User: How can a binder grip an exposed strand edge where greasy side chains lie among charged ones? The target is a Planctomycetota transcriptional regulator, possibly a single domain of it.

Target: MLPVVELVRTLRLQAMIRGYRFVTKIWVSVGRETGMPVDQYRHALSMELSGELFENCQIDCVEDDGAEIKLDRMEGILVLPKCSS

Starting minibinder: PSADQLDAIFDRFPRLFAENGLEMSYRRIENGGDTVFLPKVVWQADKEEIFDRLLAEMRREAAA

Predicted starting complex, target first:
Amino acid sequence: MLPVVELVRTLRLQAMIRGYRFVTKIWVSVGRETGMPVDQYRHALSMELSGELFENCQIDCVEDDGAEIKLDRMEGILVLPKCSS
Amino acid sequence: PSADQLDAIFDRFPRLFAENGLEMSYRRIENGGDTVFLPKVVWQADKEEIFDRLLAEMRREAAA
Repeated sequence: MLPVVELVRTLRLQAMIRGYRFVTKIWVSVGRETGMPVDQYRHALSMELSGELFENCQIDCVEDDGAEIKLDRMEGILVLPKCSS
Repeated sequence: PSADQLDAIFDRFPRLFAENGLEMSYRRIENGGDTVFLPKVVWQADKEEIFDRLLAEMRREAAA
């Protein structure tokens, strides 16, 4: 599903640029006009969110009146400069 | 650093994020006998600019 692949690709890039160690939860809005059930998008997201970055990532999908799939919020744990290396 | 010093440091940024409508806390993570405190943050699509500014400030403080 191309919109999910593009969303996850963007999310991966943003997480790497901002220094995320883990992404622990995402909130996604799924437009009703996309024509696919929210649960189907949640399942597709769970399959695309692979690797250590998303190992325990929760996915909260809600339906809205749009025509897009959008990332609304992203919870994650950052890596900061510190003594542990 | 002592637990008290960590509490003082760790109070500033959750409050600063909250003042801007953003969620932030610290997560204690233990890995093989080491304990580290890492920021847990919540990015929001409509507050991306403020979020990035606060991240930069927090990273600057952590590097000091």

Model: It must satisfy backbone hydrogen bonds, cover nonpolar surface and accommodate the charges. Here the binder's second strand pairs with that edge, while its second helix faces target Arg18. Every structure and binding outcome is computed from a model, not measured. Each step edits the parent sequence, the best binder so far.

User: In the pairing strand, Pro39 touches target Leu78 and Leu80, and Lys40 touches target Glu75 and Ile77. Do P39Y and K40Y compromise recognition?

Model: No, predicted recognition is essentially unaffected, and the parent sequence stays. Tyr39 keeps proline's contacts and Tyr40 loses target Glu75, so the rings seem to add little.

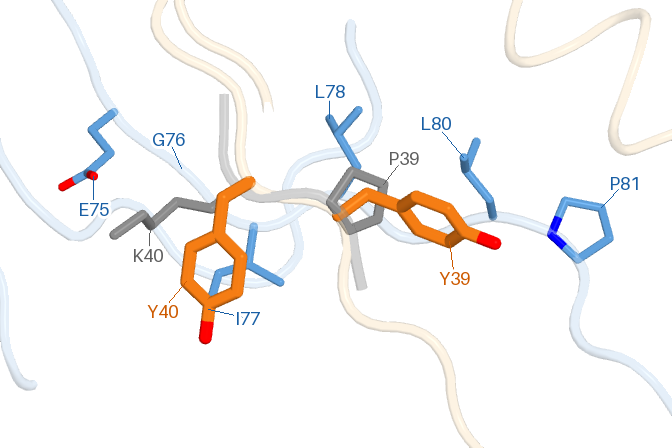
P39Y and K40Y, with old side chains gray, new ones orange, and target residues including Glu75, Ile77 and Leu78 blue. In every panel, a dashed line is a polar contact in that particular model; the text goes by what most predictions agree on, which may be fewer bonds.

User: Beside Lys40, Val41 touches target Tyr20 and Leu78, while helical Arg59 hydrogen-bonds to the target backbone at Arg18 and Val79. What happens with K40R, V41I and R59L?

Model: Predicted binding improves, and all three enter the parent sequence. Arg40 forms a salt bridge with target Glu75, Ile41's backbone bonds to target Tyr20, and Leu59 grazes target Leu78 and Leu80. Any of these may contribute.

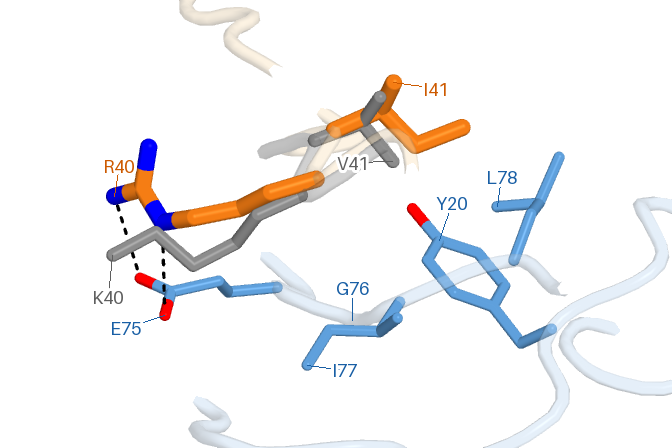
V41I and K40R near target Tyr20, Glu75 and Leu78.

User: In the binder's loops, Ser2 brushes target Ser84, and Ala45 pairs backbones with target Asp72. Do S2E and A45R leave binding unchanged?

Model: Yes, predicted binding is about unchanged, so neither is kept. Glu2 has no steady partner. Arg45 adds a salt bridge to target Asp72, perhaps offset by repulsion from target Lys70.

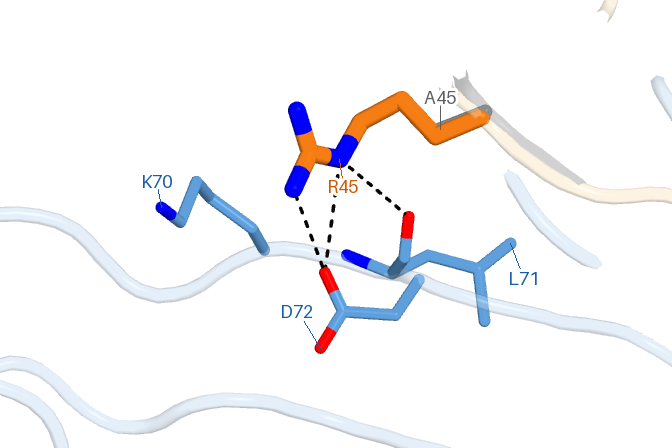
A45R near target Lys70, Leu71 and Asp72.

User: Strand residue Leu38 rests on target Ile77 and Val79, and helical Glu48 bridges to target Arg18. Would L38P with E48D be an upgrade?

Model: No, a predicted downgrade. Asp48 keeps the salt bridge, but Pro38 hardly reaches target Ile77, suggesting lost nonpolar packing is the cost.

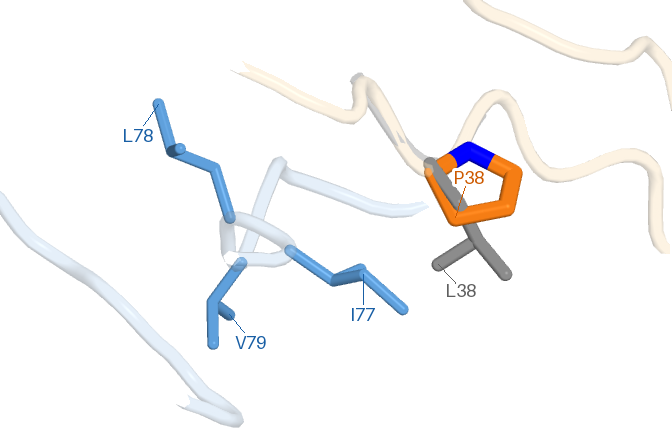
L38P near target Ile77 and Val79.

User: Loop residue Glu23 forms a salt bridge with target Arg73. Does E23R, again with E48D, compromise recognition?

Model: No, modelled recognition holds, though Arg23 puts like charges together. Neither edit is kept. Asp48 still pairs with target Arg18, which points toward proline as the previous step's problem.

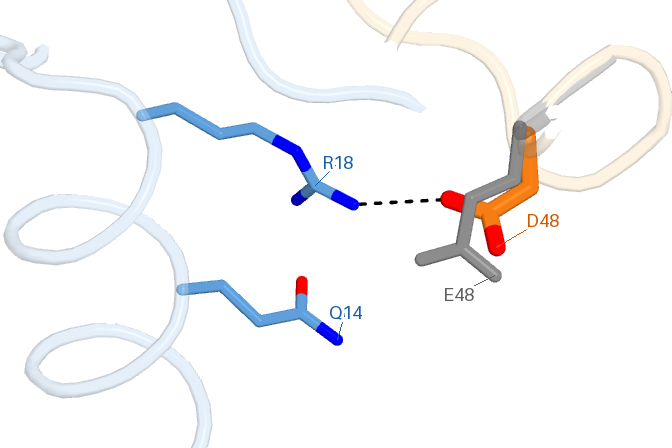
E48D near target Gln14 and Arg18.

User: Binder Arg40 and Asp52 bridge to target Glu75 and Arg18 respectively, and Gln44 touches target Arg73. What happens with R40F, Q44K and D52Q?

Model: Predicted binding deteriorates sharply, with no reliable placement of the binder. Removing both salt bridges while putting lysine near target Arg73 plausibly spoils the charge match.

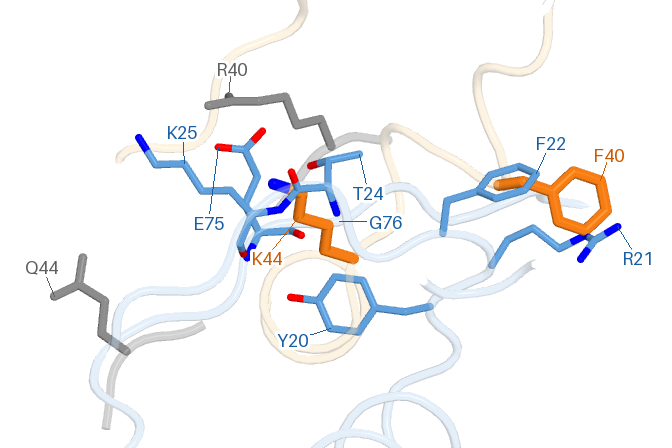
R40F and Q44K overlaid on the parent's pose, with target Tyr20, Thr24 and Glu75.

User: Strand residue Thr35 skims target Lys82 and Cys83, and Ile41 lies against target Tyr20 and Leu78. Do T35I and I41R leave binding unchanged?

Model: No, predicted binding falls steeply, and no convincing complex emerges. Arginine's charge probably suits that nonpolar patch poorly, though T35I may contribute.

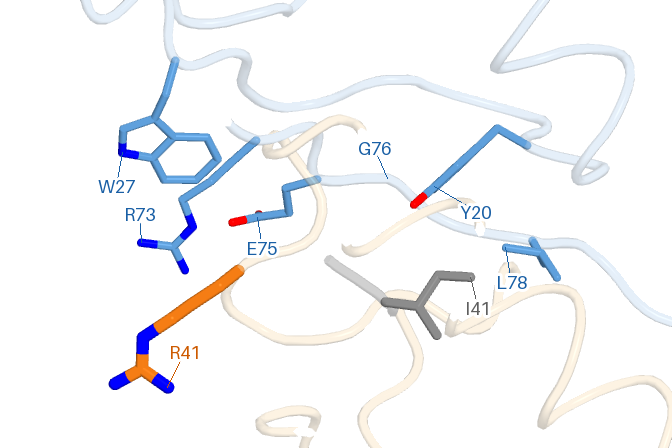
I41R overlaid on the parent's pose, with target Tyr20 and Leu78.

User: Helical Leu55 touches target Arg18. Suppose someone swaps in L55V, plus I41M on that same nonpolar patch. Is that an upgrade?

Model: No, more of a wash in the model, and neither is kept. Val55 loses steady contact, while Met41 gives up packing against target Tyr20 but still covers target Leu78, which may suffice.

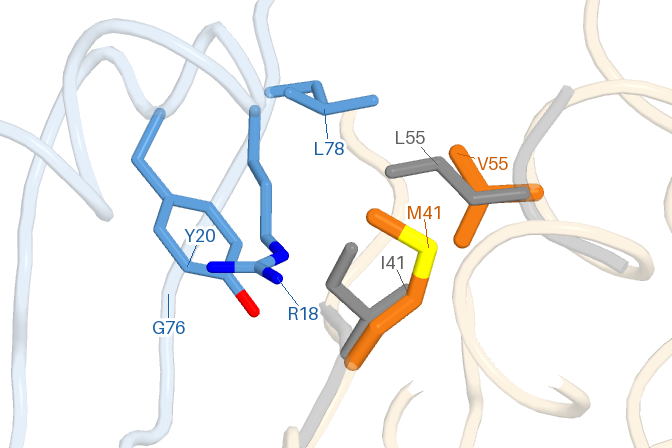
I41M and L55V near target Arg18, Tyr20 and Leu78.

User: In the helices, Leu6 touches target Cys83, Phe51 rests on target Arg18, and Leu59 grazes target Leu78 and Leu80. Do L6A, F51I and L59V compromise recognition?

Model: Yes, predicted recognition is severely compromised. Ala6 keeps its contact, but Ile51 and Val59 lose theirs. The smaller side chains may leave the helices poorly packed.

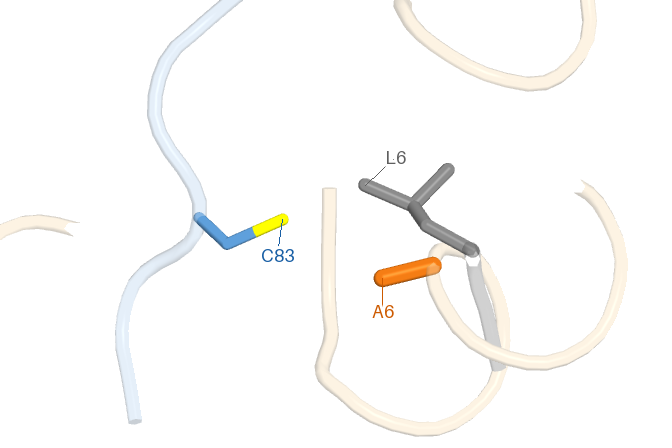
L6A near target Cys83.

User: Strand residue Asp34 bridges to target Lys82, and Val42 touches target Arg73 and Glu75. What happens with D34S, V42T and F51L?

Model: Predicted binding deteriorates greatly. Ser34 loses the salt bridge, Thr42 loses target Arg73, and Leu51 only brushes target Arg18, which binder Trp43 also releases. The losses probably add up.

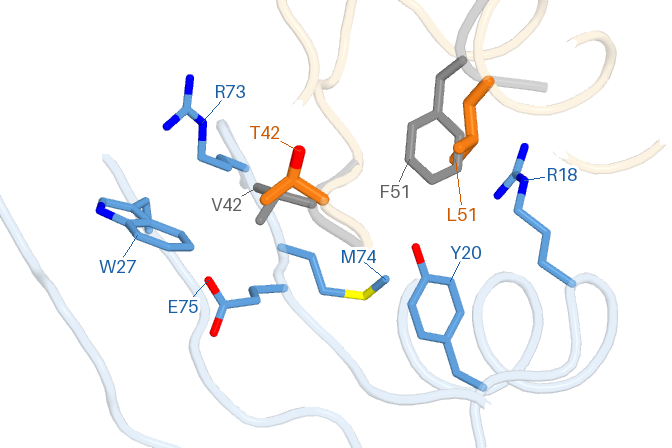
V42T and F51L near target Arg18, Arg73 and Glu75.

User: Helical Ala3 skims target Cys83 and Ser84, while binder Asp34 and Arg40 hold their salt bridges. Do A3F, D34Y and R40S leave binding unchanged?

Model: Yes, roughly unchanged by prediction, so none is kept. Both bridges go, but Ser40 hydrogen-bonds to target Glu75 and Phe3 settles on target Cys83, possibly compensating.

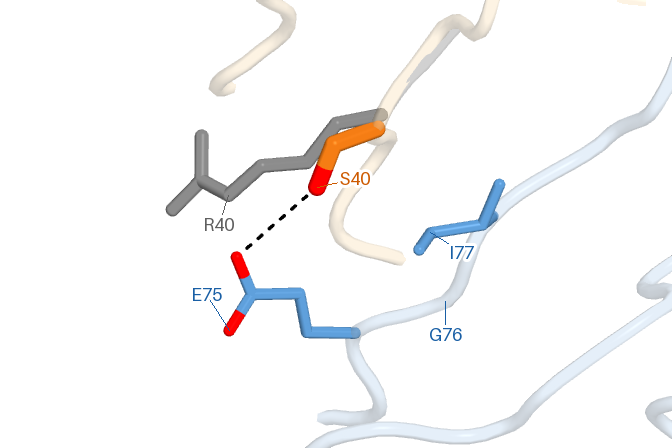
R40S near target Glu75 and Ile77.

User: With Asp34 still paired to target Lys82, and Ile41 against target Tyr20 and Leu78, would D34G and I41L be an upgrade?

Model: Yes, a predicted upgrade, and both join the parent sequence. Gly34 has no steady partner and Leu41 repeats isoleucine's contacts, so the contacts do not explain the gain.

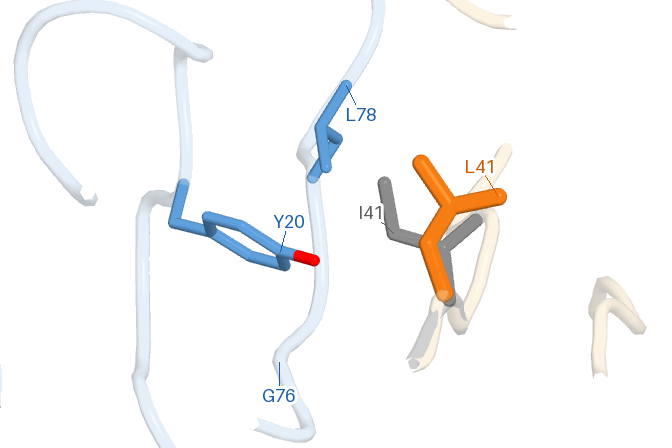
I41L near target Tyr20, Gly76 and Leu78.

User: Thr35 lightly meets target Pro81 through Cys83, and Pro39 sits on target Leu78 and Leu80. Do T35S and P39L compromise recognition?

Model: No, predicted recognition improves, and both are carried forward. Ser35 brushes target Leu80 and Pro81, and Leu39 keeps proline's partners. Leucine may fit them more snugly, but neither edit is isolated.

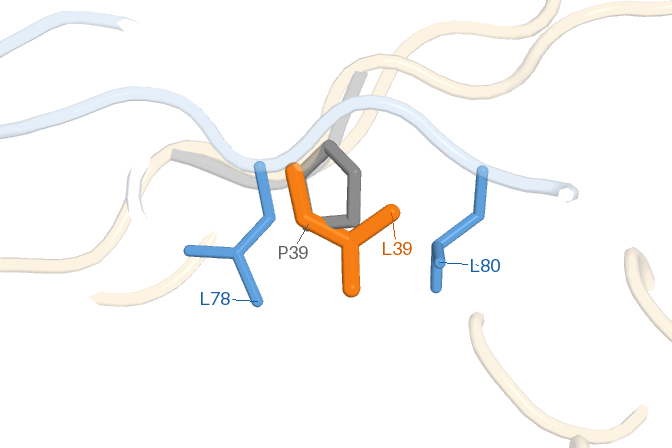
P39L near target Leu78 and Leu80.

User: Leu38 covers target Ile77 and Val79, and Leu41 pairs backbones with target Gly76. What happens with L38E and L41P?

Model: Binding is expected to stay level, and neither is kept. Glu38 still touches target Ile77. Pro41, lacking an amide hydrogen, loses that backbone pairing but stays against target Tyr20 and Leu78, which may matter more.

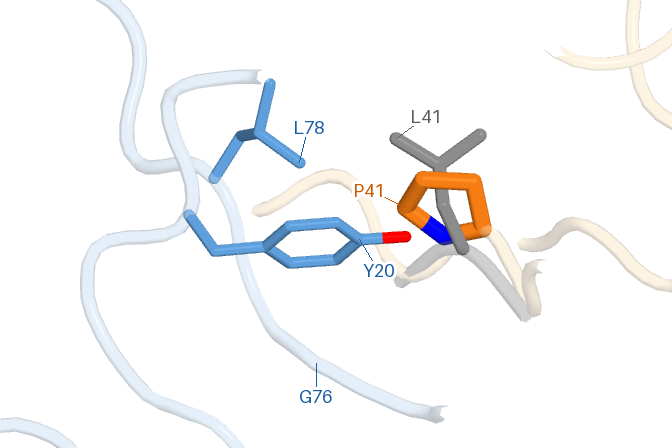
L41P near target Tyr20, Gly76 and Leu78.

User: Glu23 now hardly reaches target Arg73, Arg40 bridges to target Glu75, and Phe51 covers target Arg18. Do E23P, R40E and F51E leave binding unchanged?

Model: No, predicted binding drops sharply, leaving no dependable arrangement. Glu40 may repel target Glu75, and losing the binder's aromatic ring probably costs packing.

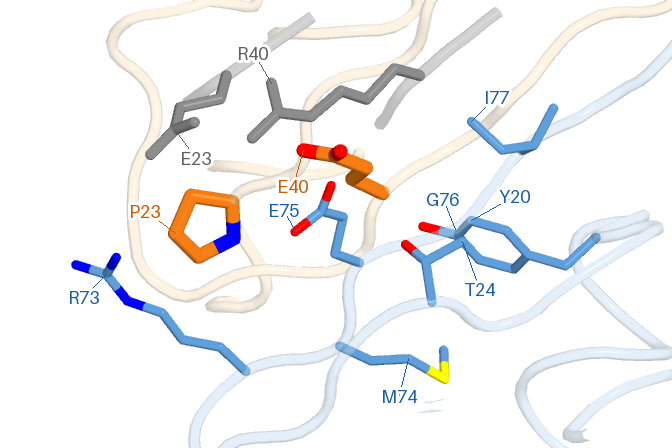
R40E and E23P overlaid on the parent's pose, with target Arg73 and Glu75.

User: Suppose those positions facing target Arg73 and Glu75 take E23Q and R40K instead. Is that an upgrade?

Model: No, a predicted wash, so the parent sequence stands. Gln23 makes no steady contact, and Lys40 touches target Glu75 without a salt bridge, suggesting that bridge is dispensable.

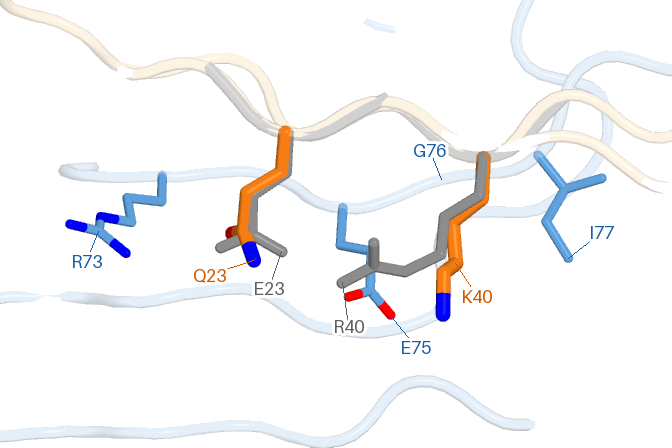
R40K and E23Q near target Arg73 and Glu75.

User: Along the strand, Val36 skims target Val79 through Pro81, Phe37 pairs backbones with target Leu80, and Arg40 touches target Glu75 and Ile77. Do V36Y, F37G and R40Y compromise recognition?

Model: Yes, modelled recognition suffers greatly. Tyr36 meets target Val79 and Lys82, Gly37 keeps the backbone bond, and Tyr40 loses target Glu75. Since the first step tolerates Tyr40, flexible glycine loosening the strand is a plausible cause.

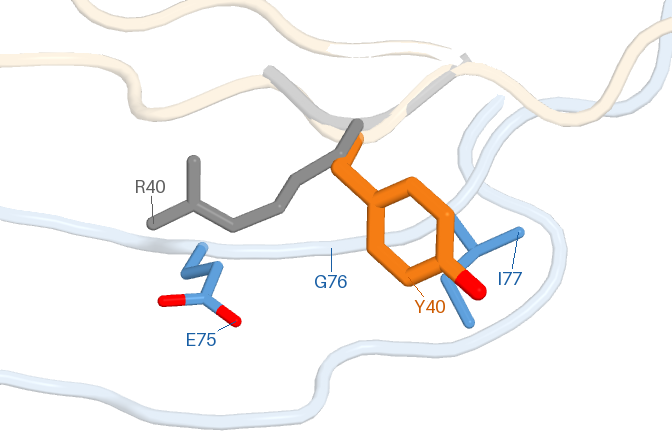
R40Y near target Glu75 and Ile77.

User: With Phe37 and Arg40 placed as before, and Leu59 grazing target Leu78 and Leu80, what happens with F37M, R40H and L59V?

Model: Predicted binding deteriorates steeply. Met37 touches target Leu80, His40 hydrogen-bonds to target Glu75, and Val59 brushes only target Leu80. These modest shifts do not explain so large a loss.

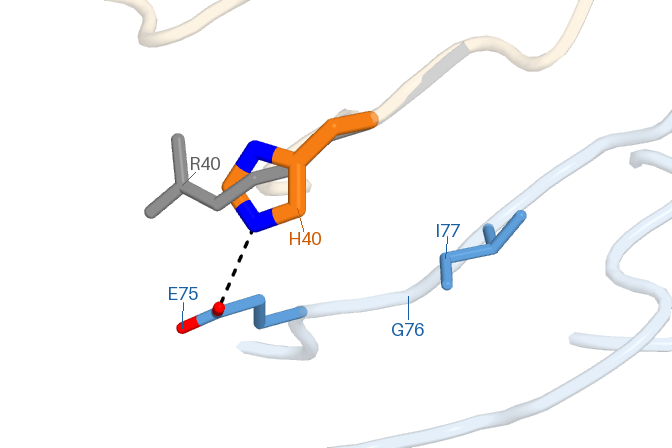
R40H near target Glu75 and Ile77.

User: Which design is best overall?

Model: The one carrying D34G, T35S, P39L, K40R, V41L and R59L, which has a confidently modelled interface and is predicted to bind far better than the start.

Final sequence: PSADQLDAIFDRFPRLFAENGLEMSYRRIENGGGSVFLLRLVWQADKEEIFDRLLAEMLREAAA

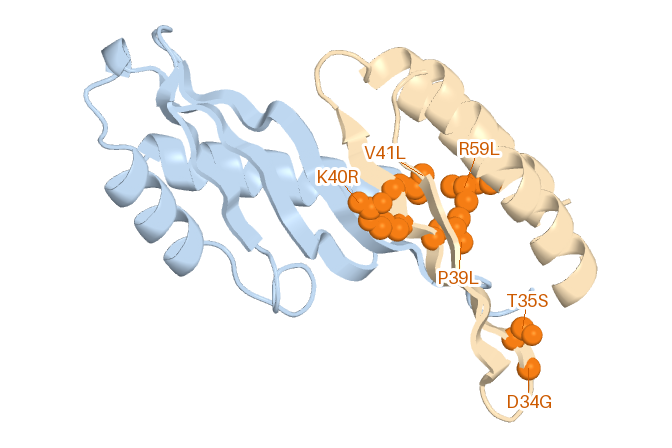
The final complex, with the target pale blue, the binder pale orange and edited side chains as orange spheres.

User: What does this target want from a binder?

Model: The predictions favor a strand whose backbone, at binder positions 37, 39, 41, 43 and 45, pairs with target Leu80, Leu78, Gly76, Met74 and Asp72. They favor nonpolar side chains along it: leucines at 38, 39 and 41, Val42 and Trp43. Arginine at 40 complements target Glu75, though lysine and serine appear tolerated. Target Arg18 is held by binder Glu48 and Asp52, with Phe51 and Leu55 packed alongside.

The predictions disfavor designs with arginine at binder position 41, proline at 38, glutamate at 40 or valine at 59, and those replacing Phe37, Phe51 or Asp52. Each warning comes from combined edits, so individual blame remains an inference.